Side-chain changes in a minibinder against an Imm30 family immunity protein

The target was an Imm30 family immunity protein from Cronobacter dublinensis, with this sequence: MQLEVELKNNSSLNNDSNAAAFNEAVKQMVLSKDPKYAAIMLSYLNDDCEYDDVMKNIIGMAETFAVNCYIDAVVDLIDDLKDKAPDWLEIIHYRITNSKVHTEAYRQKMKALNYPANVVDYLNDFLSSNQEKNDVVRYIVKKNNS

The starting binder was a 63-residue minibinder: MSEKFLDLLFYMISKGLMPFSEAKEQIREALKEYAAEQGIPEEDVDPEDVIEYLENKGFDGFY

Structure prediction before any mutation:
Amino acid sequence: MQLEVELKNNSSLNNDSNAAAFNEAVKQMVLSKDPKYAAIMLSYLNDDCEYDDVMKNIIGMAETFAVNCYIDAVVDLIDDLKDKAPDWLEIIHYRITNSKVHTEAYRQKMKALNYPANVVDYLNDFLSSNQEKNDVVRYIVKKNNS
Amino acid sequence: MSEKFLDLLFYMISKGLMPFSEAKEQIREALKEYAAEQGIPEEDVDPEDVIEYLENKGFDGFY
Repeated sequence: MQLEVELKNNSSLNNDSNAAAFNEAVKQMVLSKDPKYAAIMLSYLNDDCEYDDVMKNIIGMAETFAVNCYIDAVVDLIDDLKDKAPDWLEIIHYRITNSKVHTEAYRQKMKALNYPANVVDYLNDFLSSNQEKNDVVRYIVKKNNS
Repeated sequence: MSEKFLDLLFYMISKGLMPFSEAKEQIREALKEYAAEQGIPEEDVDPEDVIEYLENKGFDGFY
């Protein structure tokens, strides 16, 4: 199975042929149902990419994985994505905080990891530009069981 | 998860309709319901017809 190689070989995303092949590989990764592909496809997010629809497809397809699989991938990639795709990472968190199911999974992940400083710092940065999400972000980082 | 459903999601995103995560199951059911109402296999369904079907039911899970 060479889906990772196919994705990488088309990841320059500088022409329509690469974009089409990249999207096809993403689709096959979802069809495979292998949870490792959520993090793999998200790792190709890049704010400098001219193919916005390919970036949206990555997010949309990653969101079809199991909720905990998707949340694990996002949290694992925070440091990488805040450097190369801060705008897409902001969109991801806006979408997570619009979903009660994903918000709850994020909260449980934070508890399980004992509130890692890098993720807490990112969420505060996210909040600075998205102040309407204050209650949801505070819920995610709240250490008591309420 | 069927290939037709993923093709529908790709089509929606290409039109600027990015479904919320929670809405994806509703969209999958709409594809199935619409195909059954028309008496055709899911593979034969026009994605634009599913979008219209969802809009007619008051679906607001895009963006």

The site was mostly helical. The binder's first helix lay against target N23, K27, V30, L31, K56, N57 and M61. The following loop reached target I59 and R95, and the second helix met target E63, T64, K100 and V101.

No binder here was made or tested; all structures and binding effects were computed. Each design carried one change to the parent sequence, meaning the best binder up to that point, and was compared with it.

E22K was predicted to underperform the parent sequence. In the second helix, binder E22 had hydrogen-bonded to the backbone of target K100 and V101. Lysine reversed the charge near K100, which may have been unfavorable, but the complex could not be modelled with confidence, so that explanation remained tentative.

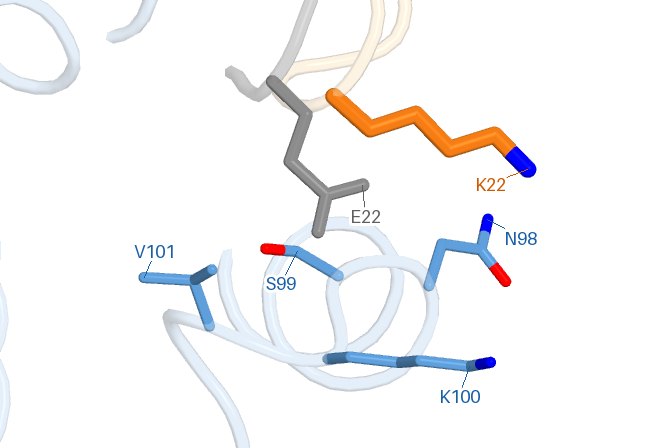
The E22K change near target N98, S99, K100 and V101, with the old side chain in gray, the new one in orange and target residues in blue. Each close-up shows one of several predicted models, with close polar atoms joined by dashes; only those that persist from model to model count as bonds in the text.

Bearing F20K, the binder was expected to bind with about the same strength. The loop phenylalanine had only grazed target R95 and N98, and lysine likewise only brushed R95. Some contacts shifted elsewhere, but this side chain seemed to contribute little. The change was not kept.

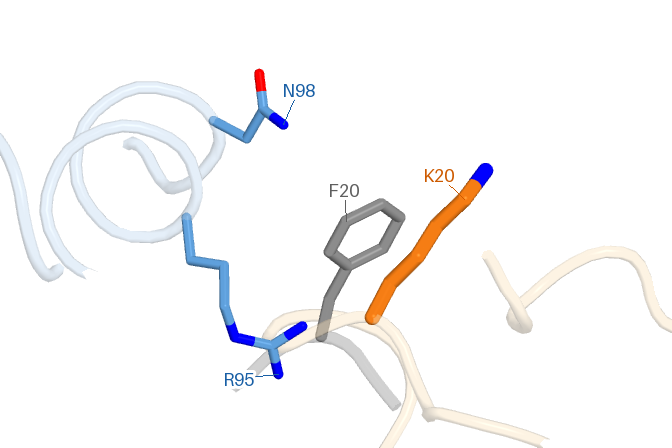
The F20K change beside target R95 and N98.

The S21I variant was set against the parent sequence, and its predicted binding was far superior. Serine, at the start of the second helix, had rested against target E63 alone, whereas isoleucine also reached R95 and H102. Charged residues have nonpolar stretches too, and the larger hydrocarbon side chain probably filled space between them. This design became the parent sequence.

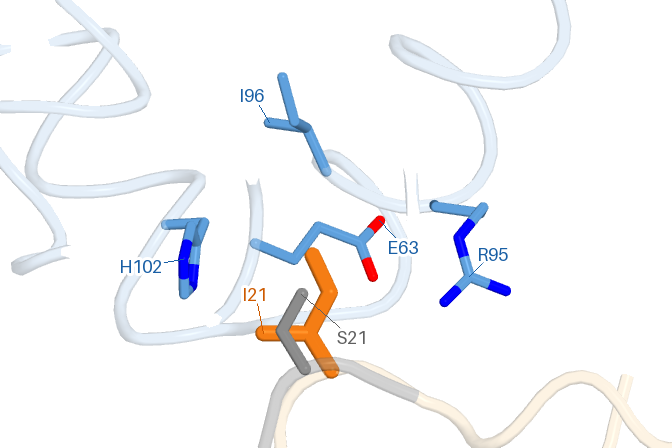
The S21I change among target E63, R95, I96 and H102.

With F10I in place, modelled binding was about the same as for the parent sequence. In the first helix, phenylalanine had lain against target N23 and N57, while isoleucine met K27 and M61. One set of packing partners replaced another, suggesting that the aromatic ring was dispensable. The parent sequence stayed.

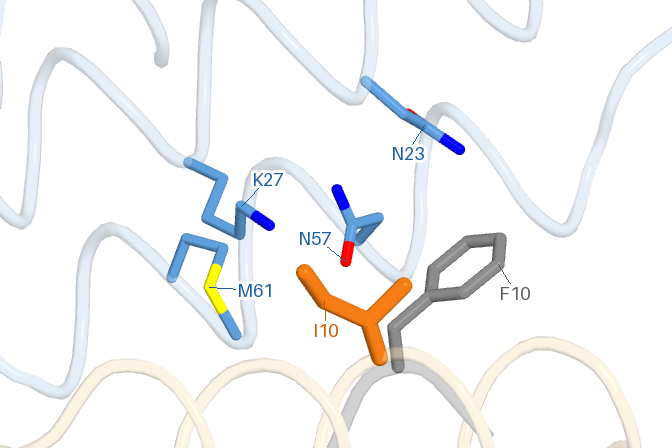
The F10I change with target N23, K27, N57 and M61.

E22Q matched the parent sequence in predicted binding and was not adopted. In this parent, binder E22 hydrogen-bonded to target S99 and the backbone of K100; glutamine bonded to the backbone of N98 instead. A neutral polar group apparently sufficed, so the earlier loss with lysine was unlikely to reflect the missing negative charge alone.

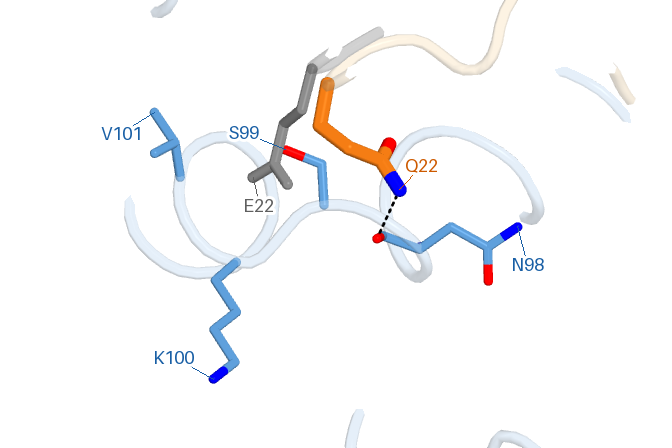
The E22Q change beside target N98, S99, K100 and V101.

Carrying D7Q, the binder was predicted to bind less strongly. Aspartate in the first helix had formed a salt bridge with target K27, and glutamine made only marginal contact with that lysine. Here the negative charge did seem to matter, since a neutral amide cannot supply the same attraction.

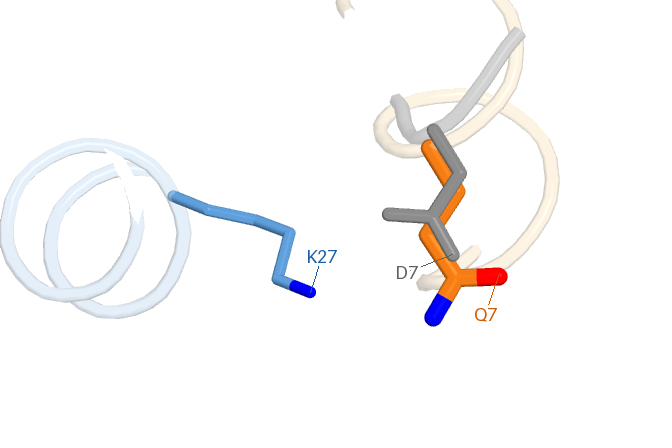
The D7Q change next to target K27.

When K24R was compared with the parent sequence, its computed binding was inferior. Binder K24, in the second helix, had lain against target G60 and T64 and formed a salt bridge with E63, although it was also near the positive R95. Arginine made only a hydrogen bond to the G60 backbone. The charge was conserved, but the broader guanidinium group apparently could not take up lysine's position.

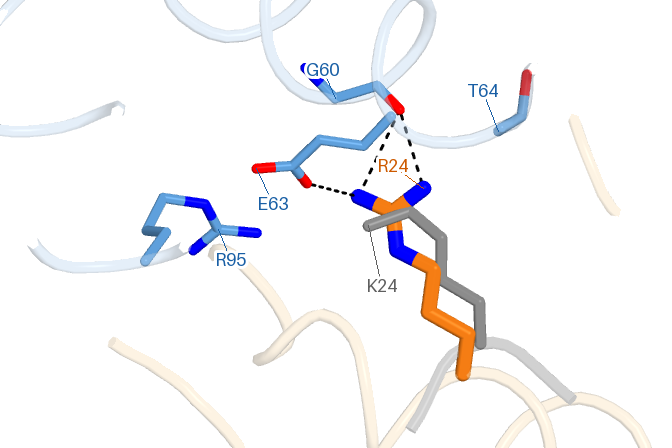
The K24R change among target G60, E63, T64 and R95.

With L6H, predicted binding was far weaker than for the parent sequence. This first-helix leucine had nestled against target K27, V30, L31 and M61. Histidine retained V30 and L31 and hydrogen-bonded to T64, but lost K27 and M61. A rigid polar ring probably suited this largely hydrophobic patch poorly, and the new bond did not compensate.

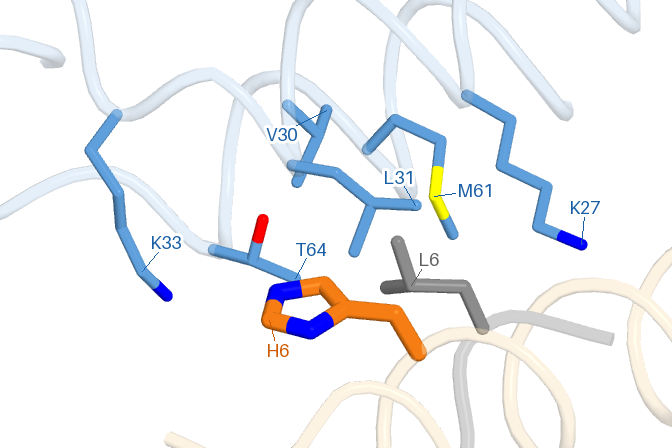
The L6H change among target K27, V30, L31, M61 and T64.

L6V was predicted to perform on a level with the parent sequence and was not kept. Of leucine's partners, the shorter valine held only target K27, while binder F10 gained contact with K27 and M61. The harm from histidine therefore seemed to come from its polarity or shape more than from lost packing.

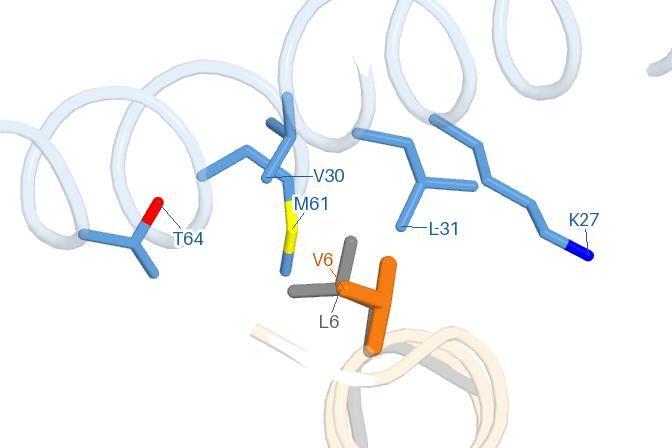
The L6V change with target K27, V30, L31, M61 and T64.

Bearing F10V, the binder showed essentially unchanged strength in the model. Valine gave up the ring's packing against target N23 and N57 and only skimmed N57 and M61. Phenylalanine had evidently added little there, and the parent sequence stayed.

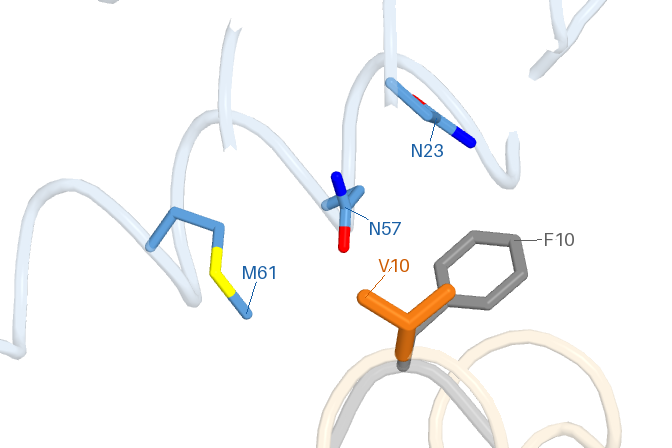
The F10V change near target N23, N57 and M61.

Set against the parent sequence, the F10Q variant had superior predicted binding. Where phenylalanine had simply touched target N23 and N57, glutamine hydrogen-bonded to the N23 backbone and to N57, and lay against K27, N57 and M61. Its amide can both donate and accept hydrogen bonds, which plausibly explained why it helped when isoleucine and valine had not. The new parent sequence carried S21I + F10Q.

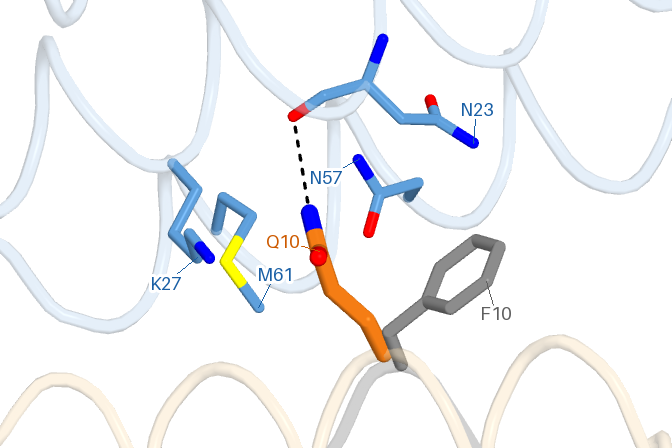
The F10Q change among target N23, K27, N57 and M61.

With L6V introduced into this new parent sequence, expected binding was about the same. Valine touched target K27 and L31 but lost leucine's contacts with V30 and M61, and binder Q10 lost its contact with K27. The smaller aliphatic residue was thus tolerated in both backgrounds, though it offered no gain, and leucine remained.

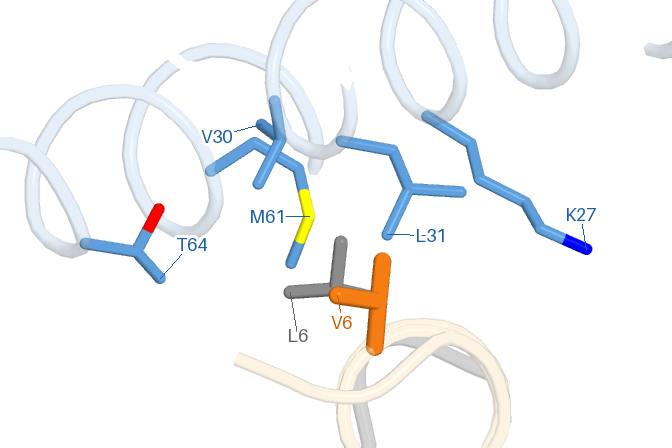
The L6V change in the Q10 background, with target K27, V30, L31, M61 and T64.

I21Y fell short of the parent sequence in predicted binding. Tyrosine kept target H102 but traded isoleucine's contacts with E63 and R95 for V67 and V101. Binder K24 also lost its packing against target G60 and T64. The ring was probably too bulky for the space that isoleucine had occupied.

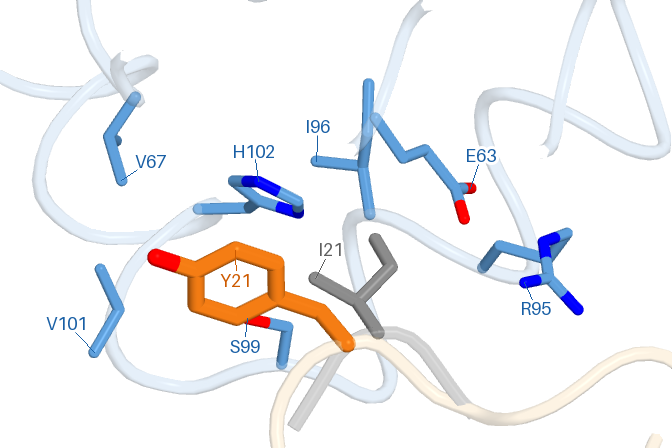
The I21Y change with target E63, V67, R95, V101 and H102.

With the P19K substitution, the binder was predicted to bind far less strongly. The backbone of this loop proline had hydrogen-bonded to target R95, which lysine scarcely reached. Binder M18 took over the backbone bond but lost its packing against target K56, I59 and R95. Proline restricts backbone rotation, so its removal may have let the loop rearrange.

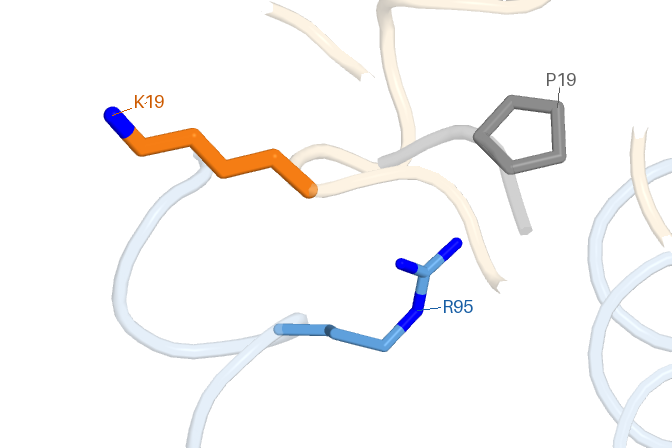
The P19K change near target R95, with the old binder laid onto the new pose.

The I21L variant was indistinguishable from the parent sequence in computed binding and was not carried forward. Leucine preserved the contacts with target E63, R95 and H102 and added S99. Taken with serine and tyrosine, this suggested that the position favored a medium-sized aliphatic side chain, with either branching pattern.

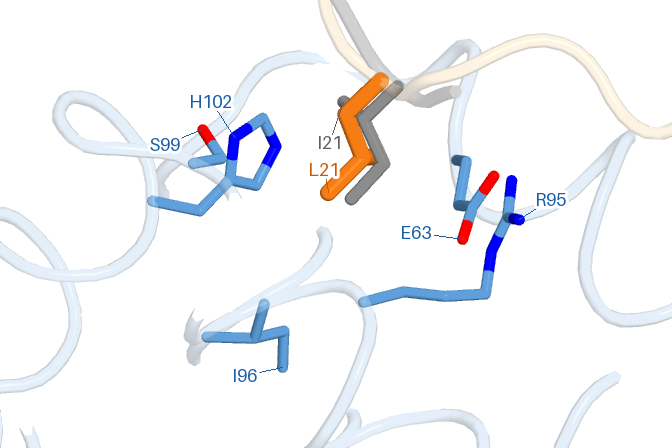
The I21L change among target E63, R95, S99 and H102.

With P19Q in place, modelled binding was far weaker than for the parent sequence. The backbone hydrogen bond to target R95 survived, and binder K24 lost only its contact with target T64, so the contacts did not explain so large a drop. Since a charged and a neutral replacement both fared badly, proline's rigidity was the likeliest missing ingredient.

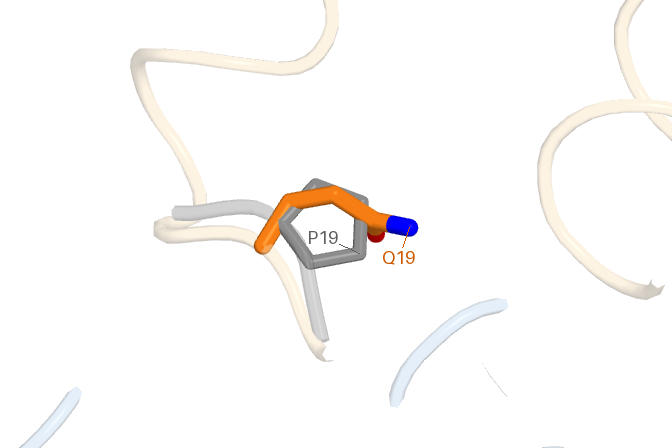
The P19Q change, with no target residue close enough to be drawn.

I13N was predicted to underperform the parent sequence by a wide margin. Isoleucine in the first helix had lain against target K56 and N57. Asparagine lost K56 and hydrogen-bonded to N57, while binder Q10 lost its own bond to N57 and binder L9 lost contact with target M61. The change seemed to sacrifice nonpolar packing merely to swap one hydrogen bond for another.

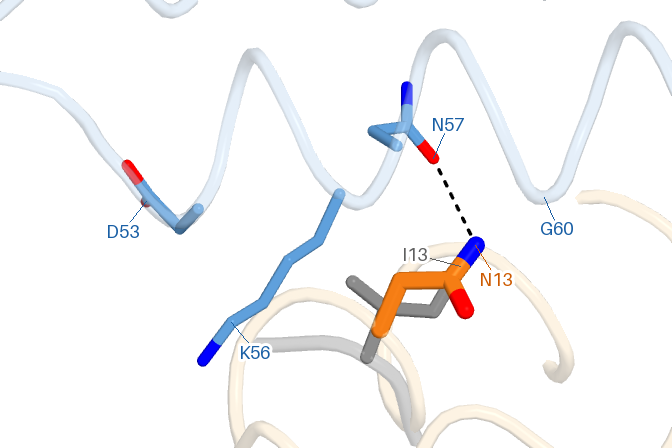
The I13N change with target D53, K56, N57 and G60.

Bearing Y63Q, the binder was expected to bind more strongly. The tyrosine, in a loop at the binder's C-terminus, had made only glancing contact with target Y94 and R95. Glutamine hydrogen-bonded to R95, probably because its flexible side chain could bring an acceptor to the arginine. This change was kept.

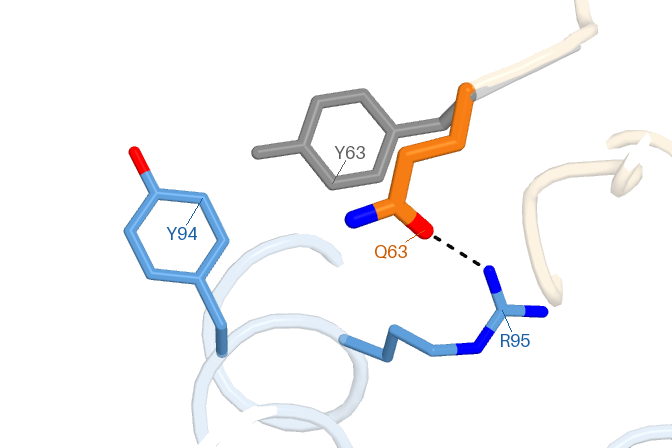
The Y63Q change beside target Y94 and R95.

The best design overall carried S21I + F10Q + Y63Q. Its interface was modelled with confidence, and its predicted binding was far better than that of the starting binder. Its sequence was: MSEKFLDLLQYMISKGLMPFIEAKEQIREALKEYAAEQGIPEEDVDPEDVIEYLENKGFDGFQ

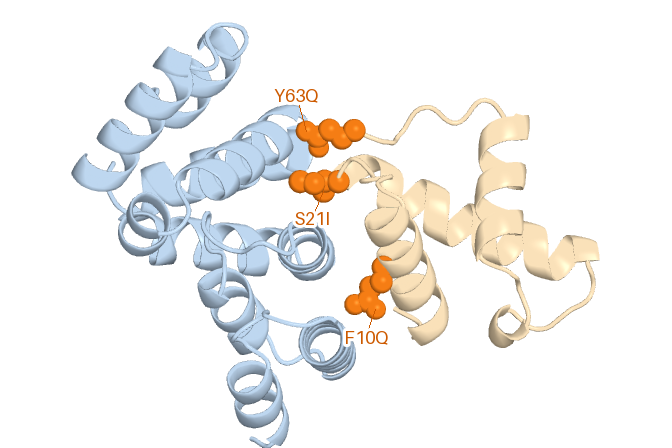
The whole final complex, with the target in pale blue, the binder in pale orange and the side chains that differ from the start as orange spheres.

Along the binder's first helix, the predictions favored aliphatic residues at position 6, facing target V30, L31 and M61, and at position 13, against target K56 and N57. They favored aspartate at 7 for target K27, and glutamine at 10 for hydrogen bonds to target N23 and N57. Binder E3, L9 and M18 also made contacts but were never varied.

Beyond that helix, they favored proline at binder position 19, isoleucine or leucine at 21 between target E63, R95 and H102, lysine at 24 for target E63, and glutamine at 63 for target R95. Position 22 accepted glutamate or glutamine, and position 20 accepted phenylalanine or lysine.

The predictions disfavored replacing the proline, putting polar residues at 6 or 13, and removing the charge at 7. They also went against tyrosine at 21, arginine at 24 and, less certainly, lysine at 22. New hydrogen bonds accompanied gains where they replaced an aromatic ring that contributed little, and losses where they displaced aliphatic packing or a salt bridge.